The target is a PEP-CTERM protein-sorting domain-containing protein from Alphaproteobacteria: MAPAAHAVVLLDEPTATAEIGSPGSTTRSFTAGAGAGGIAFTVNGYRTLDGVGSFTDTFTLLLNGDAIYSGSFNLGGGGVDTVFLAPIGASQVISTPGINLGGTAVITVPLALLAGSNSLEFRYEGSDQGLNDEAWGLSALTVTGNALVPEPASWALLVAGFGLTGAALRRRRRALV

The starting design is a 70-residue minibinder with three helices: QEKIMTKKEKKAAMKDLKDIQKLKEEAGGFVNPPAANFIEKLIEAVDKAETFDEFMEEFDKAAEEYKAAQ

Predicted starting complex, target first:
Amino acid sequence: MAPAAHAVVLLDEPTATAEIGSPGSTTRSFTAGAGAGGIAFTVNGYRTLDGVGSFTDTFTLLLNGDAIYSGSFNLGGGGVDTVFLAPIGASQVISTPGINLGGTAVITVPLALLAGSNSLEFRYEGSDQGLNDEAWGLSALTVTGNALVPEPASWALLVAGFGLTGAALRRRRRALV
Amino acid sequence: QEKIMTKKEKKAAMKDLKDIQKLKEEAGGFVNPPAANFIEKLIEAVDKAETFDEFMEEFDKAAEEYKAAQ
């Protein structure tokens, strides 16, 4: 079996984003080849985001407009860590240092990518409960998958055709001289 | 140590839970049926409870059922 297209990094944002409110969202676009990919990221909760409880804040990841992962996690506000939607192979590790001290959700999600432009939306929803800002952000964001490249035979033939034709024409003229 | 759930608090809690149910339409339904059941039980608990203690009793029951189903 010839190696298929190697998984490559399609998007890489290792540092933390600015704080984003809840409700709120942020988006990314990137180019990929069609096929299986993956995303890994950390959701940083800065103060009091809630898991499922008397107050609930809900995170959703959308790929090309479709919700593919959704959960609610205690990132400082309390509540039960709950996953509502996840493809097989998704994972999350929740770390919650204490009440009102924020927390992190380290999340990985398999992706089914389209050839060409793909879009991601990271979305938080939830009502303001009179607490200080329910702020979140992303860090350590990496998307992997197949690179979008011209079919090797097609563009290789195009390059070889122009190159060989040009060289042959130059050699023929020189030889006739 | 009586804590009354105000009308505003119940409305906010209910909104959060119902927004989760809207995700069913975006995703074509919950993949995790125990989570869906948990949300339904919490919606009922918010509607019925007059105090936070009453809500927490129902919440704790629903949370234990959810955890046991994992």

The site is a patch of target strands and their adjoining loops. Target F84 and L85 offer a hydrophobic surface, flanked by V52 and V80, while T56, G126 and S127 form a more polar edge. The binder lays helix 1 between that edge and target F84, runs a loop past target L85, and brings helices 2 and 3 against target V52 and V80. Every structure and outcome here reflects how a prediction model sees the interface, and none is a laboratory measurement. Each round edits the parent sequence, meaning the best design so far.

## Round 1: I39->F

I39->F is strongly disfavored by the calculation. The isoleucine, on helix 2, rests against target V52 and F84, and with phenylalanine the binder cannot be placed reliably. The ring is probably too bulky for the space between them.

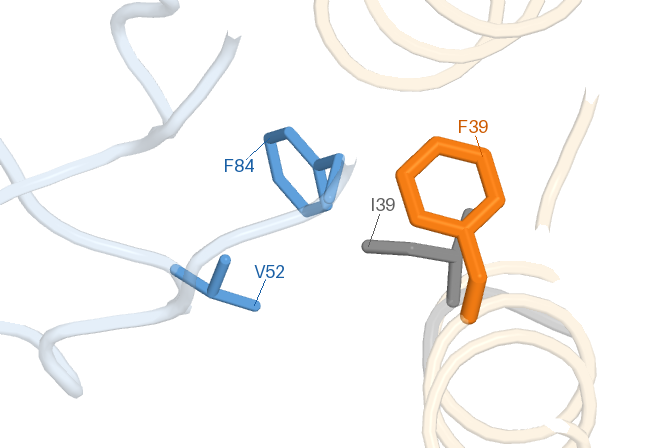
I39->F overlaid on the parent pose, with the old side chain gray, the new one orange, and target V52 and F84 blue. Dashes in these pictures mark polar contacts in a single prediction; only those that persist from model to model count as bonds in the text.

## Round 2: F38->I

F38->I comes out far behind in the prediction. This helix 2 phenylalanine covers target V52 and V80, and the variant has no dependable binding mode. Isoleucine is still hydrophobic, so the likely loss is the reach and flat surface needed to span both valines.

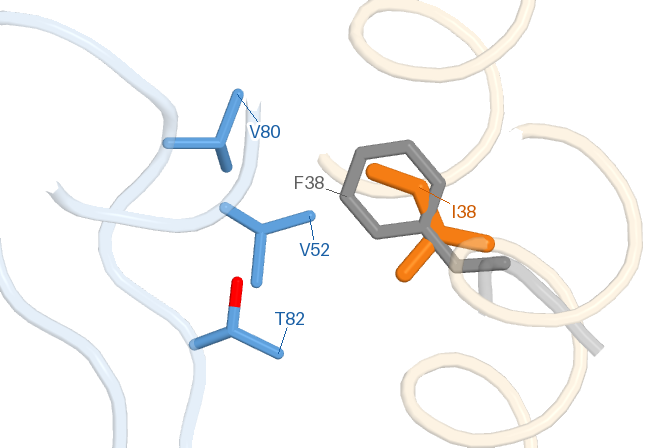
F38->I beside target V52, V80 and T82.

## Round 3: F59->Y

F59->Y is predicted to be neutral. Either ring extends from helix 3 onto target V52, G53 and V80, and the tyrosine adds hydrogen bonds to the backbone of V52 and V80. These may only repay the cost of taking the hydroxyl out of water. The parent sequence keeps phenylalanine.

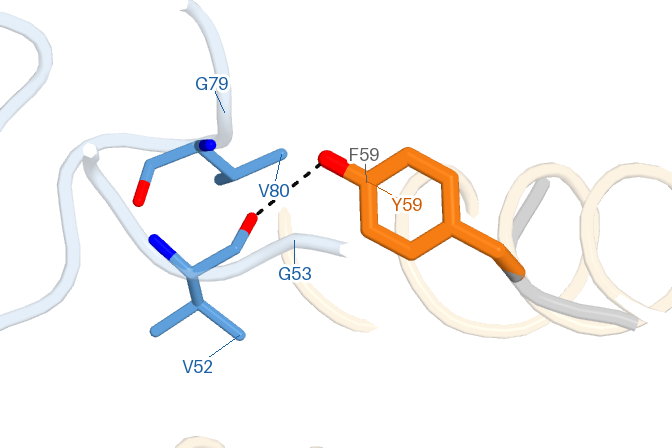
F59->Y with target V52, G53, G79 and V80.

## Round 4: D16->N

D16->N is expected to hurt badly. From helix 1, the aspartate lies against target T56 and G126, hydrogen bonding to the backbone of T56 and S127 and to the S127 side chain. With asparagine the docking becomes uncertain. Since the shape hardly changes, the loop probably prefers a charged group in which both oxygens accept hydrogen bonds.

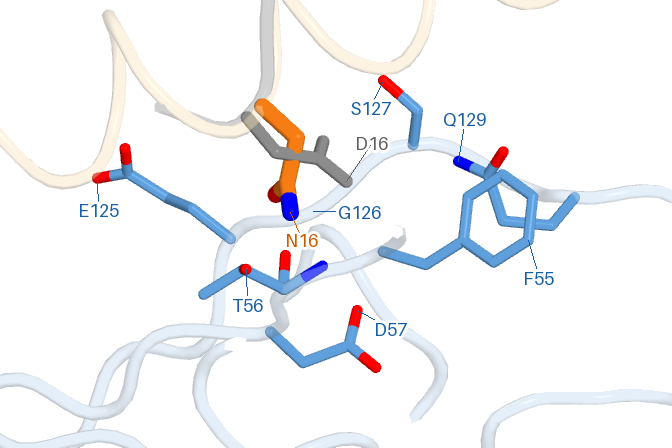
D16->N overlaid on the parent pose, near target T56, G126 and S127.

## Round 5: D16->T

D16->T is computed to be unfavorable. No well-defined arrangement replaces the aspartate's bonds to target T56 and S127. Threonine can hydrogen bond, but it is uncharged and shorter, and presumably cannot bridge the same groups.

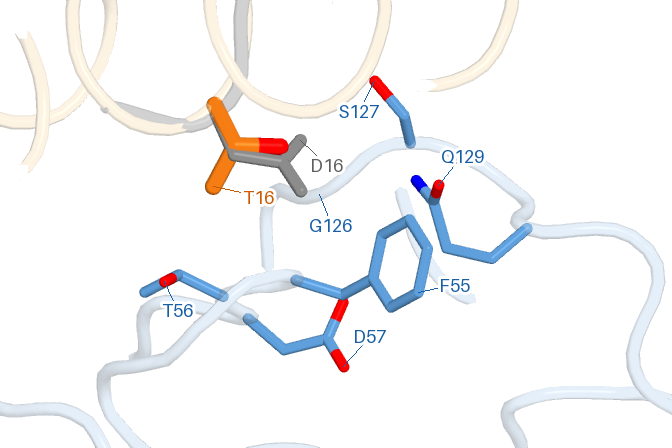
D16->T superimposed on the parent pose, beside target T56, G126 and S127.

## Round 6: Y66->L

The calculation disfavors Y66->L. The tyrosine, near the end of helix 3, leans on target V80 and T82, whereas the leucine variant has no trustworthy placement. A shorter aliphatic side chain may fail to reach across this part of the surface.

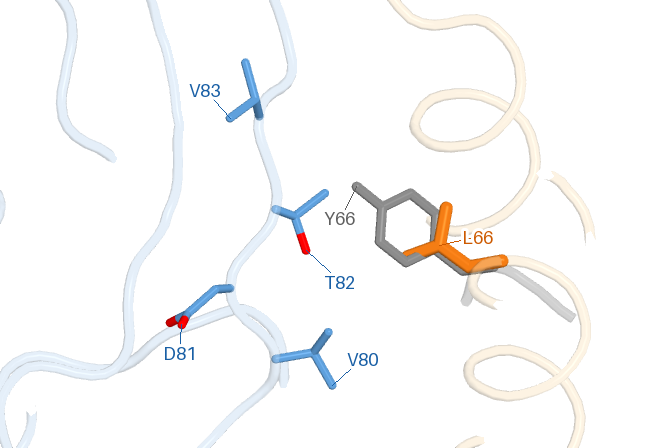
Y66->L alongside target V80, D81, T82 and V83.

## Round 7: D16->Q

D16->Q is predicted to be strongly deleterious. The aspartate's network with target T56 and S127 gives way to an unresolved interface. Glutamine both removes the charge and adds a methylene, which likely puts its amide out of register with these loops.

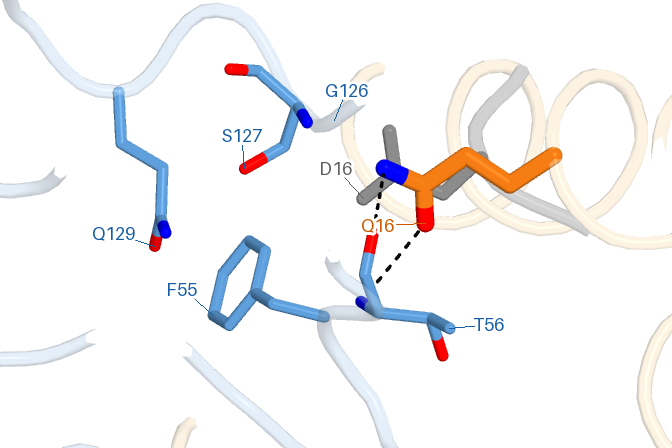
D16->Q with target T56, G126, S127 and Q129.

## Round 8: A27->E

A27->E comes out behind in the prediction. The alanine sits in the loop after helix 1, touching target L85, and the model cannot settle on a pose for the variant. A long, charged side chain is plausibly a poor partner for a leucine at such close range.

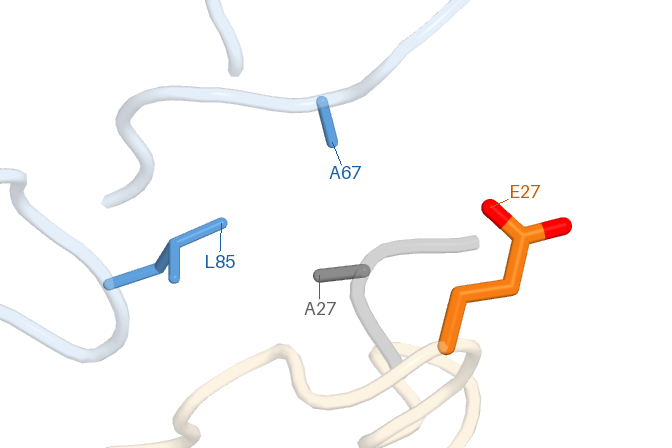
A27->E overlaid on the parent pose, next to target A67 and L85.

## Round 9: F59->H

F59->H is strongly favored by the calculation. Histidine keeps the contact with target G53, gives up the phenylalanine's packing against V52 and V80, and hydrogen bonds to the V52 backbone. Elsewhere, binder N32 meets target F84, binder Y66 gains a hydrogen bond to the target V83 backbone, and binder Y66 and K67 leave target V80.

Tyrosine also bonded to the target V52 backbone without benefit, so that bond alone is an unlikely explanation. The smaller ring may instead let the binder seat differently along the strand. H59 joins the parent sequence.

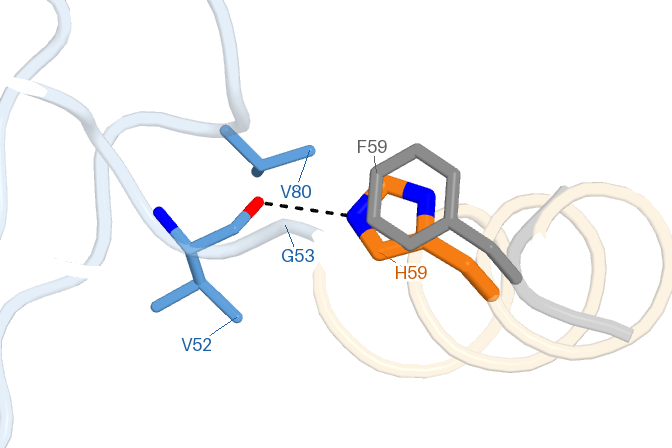
F59->H beside target V52, G53 and V80.

## Round 10: D16->F

D16->F is computed to be highly unfavorable. The aspartate still hydrogen bonds to target T56 and S127 in the parent sequence, and the variant yields no convincing complex. A phenyl ring cannot make those bonds and probably crowds the loops too.

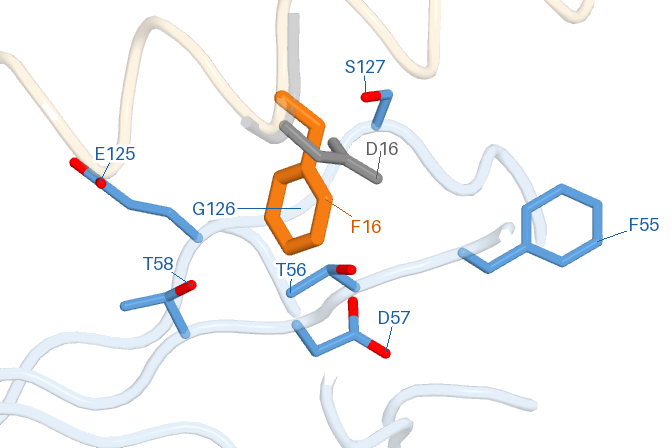
D16->F laid over the parent pose, among target T56, T58, G126 and S127.

## Round 11: Y66->S

The prediction puts Y66->S far behind. The tyrosine now rests on target T82 and bonds to the V83 backbone, and with serine the binder's position is in doubt. Serine retains a hydroxyl, but presumably holds it too close to the helix to reach the strand.

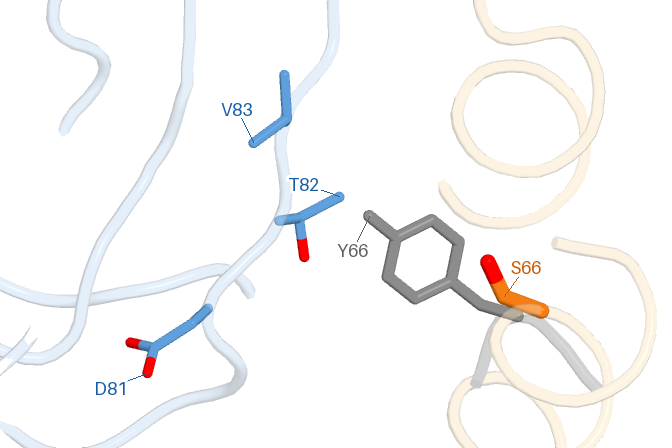
Y66->S with target D81, T82 and V83.

## Round 12: L42->N

L42->N is expected to help. On helix 2, old and new side chains alike only graze target V52. Binder D16 gains packing against target S127, while binder H59 trades its hydrogen bond to target V52 for a packing contact. These small shifts do not clearly explain the gain. N42 is carried forward with H59.

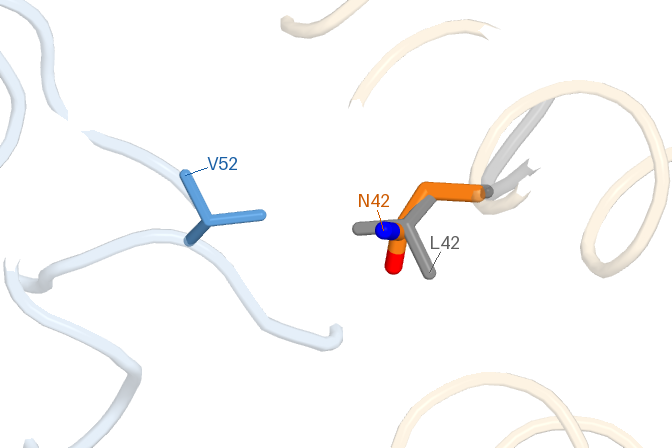
L42->N near target V52.

## Round 13: K24->M

K24->M comes out far ahead in the prediction. The helix 1 lysine has no consistent partner on the target, whereas methionine lies against F84. Binder L23 also picks up target L85, and binder F30 gains target I68 and A86. Replacing a charge with a flexible nonpolar chain seems to extend the hydrophobic patch and draw the neighboring loop closer. The parent sequence takes on M24.

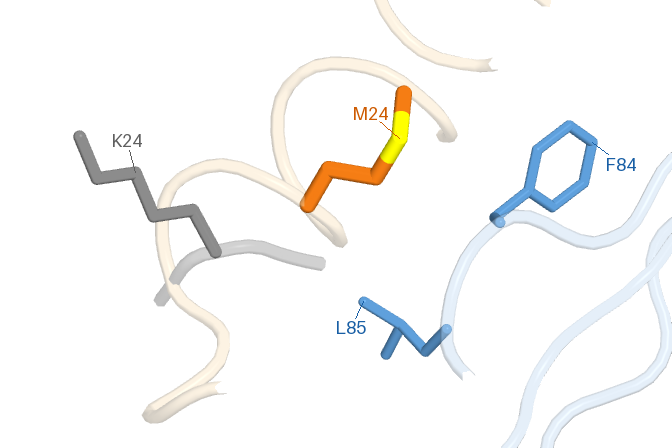
K24->M beside target F84 and L85.

## Round 14: A35->I

A35->I is predicted to be severely deleterious. The alanine's methyl group, on helix 2, meets target F84 directly, and no reliable docking emerges with isoleucine. The helix probably passes too close to that ring to admit a larger, branched residue.

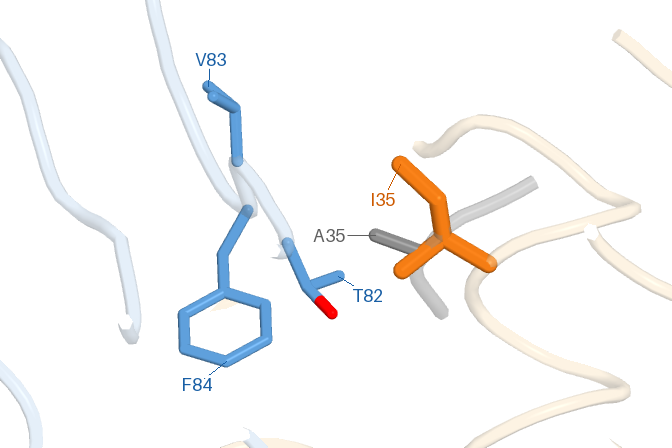
A35->I with target T82, V83 and F84.

## Round 15: D16->L

The calculation heavily disfavors D16->L. Here the aspartate nestles against target G126 and S127, bonding to both backbone and side chain of the serine. The leucine variant cannot be positioned with any certainty. Its similar branching apparently counts for little without the carboxylate.

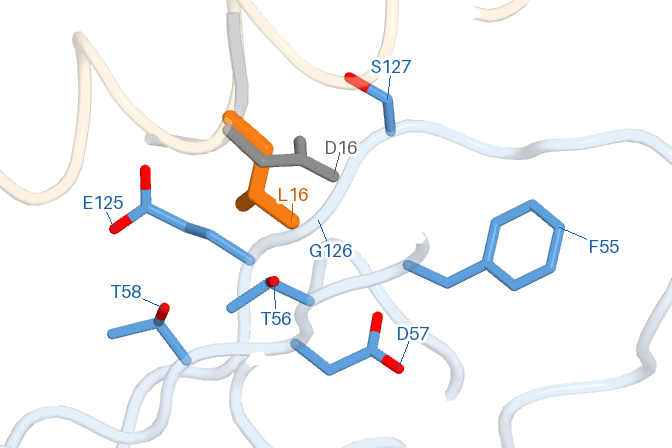
D16->L superimposed on the parent pose, near target T56, G126 and S127.

## Round 16: F30->L

F30->L comes out about level in the prediction. The loop phenylalanine touches target I68, L85, A86 and P87. Leucine keeps the packing with I68 and P87, along with the main-chain hydrogen bond to A86. That bond and a moderately large nonpolar group may be enough here. The parent sequence retains F30.

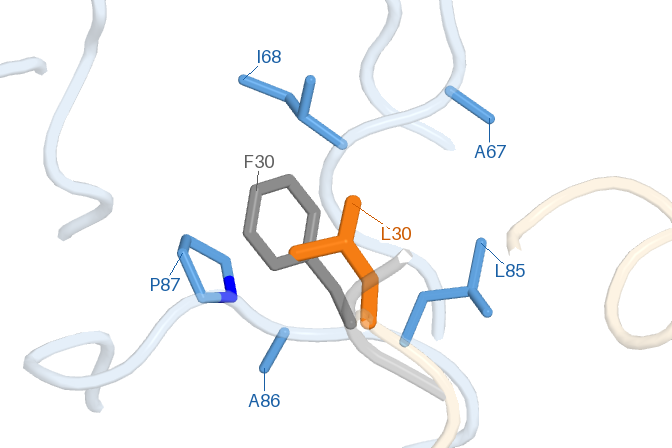
F30->L among target I68, L85, A86 and P87.

## Round 17: I20->L

I20->L is computed to be unfavorable. Both isomers reach from helix 1 to target T58 and F84, so the contacts do not account for the difference. Isoleucine's branching may simply fit the surface more closely, and I20 stays.

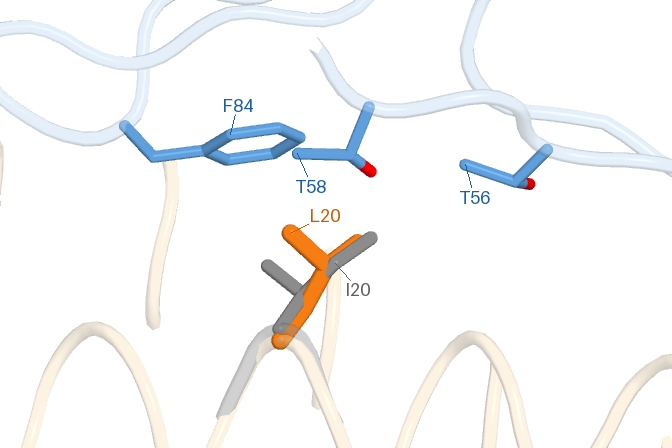
I20->L with target T56, T58 and F84.

## The resulting design

The best design combines K24->M + L42->N + F59->H and comes out far ahead of the start, with a confidently predicted interface: QEKIMTKKEKKAAMKDLKDIQKLMEEAGGFVNPPAANFIEKNIEAVDKAETFDEFMEEHDKAAEEYKAAQ

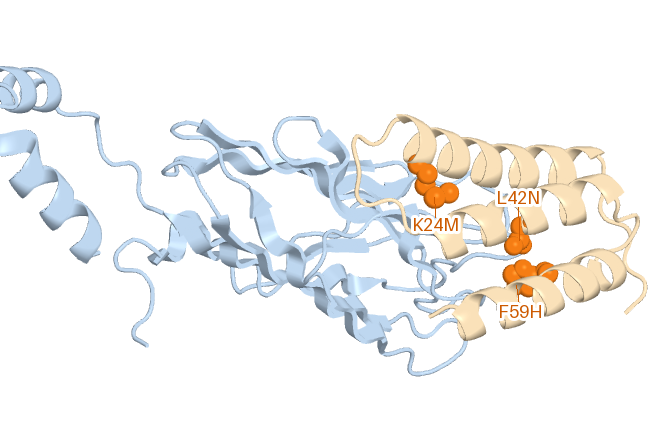
The whole complex, with the target pale blue, the binder pale orange, and the side chains changed by K24->M + L42->N + F59->H as orange spheres.

## What this target wants

The predictions favor closely fitted nonpolar side chains around target F84 and L85. On the binder, that means isoleucine at 20 and 39, methionine rather than lysine at 24, and alanine at 27 and 35. Binder F38 extends this surface over target V52 and V80 and appears to need its broad ring, while position 30 accepts phenylalanine or leucine.

Around that center, the predictions favor specific polar residues. Binder D16, bonded to target S127, outranks every replacement tried, whether polar or hydrophobic. Binder Y66 supplies both a ring for target T82 and a hydroxyl for the V83 backbone. Near target V52, histidine is preferred at binder position 59 and asparagine at 42, the latter for unclear reasons.

The calculation argues against removing the carboxylate at binder position 16, enlarging 35 or 39, placing glutamate at 27, or shrinking the aromatics at 38 and 66. Even edits as conservative as D16->N and I20->L are expected to hurt, and an added hydrogen bond need not improve predicted binding.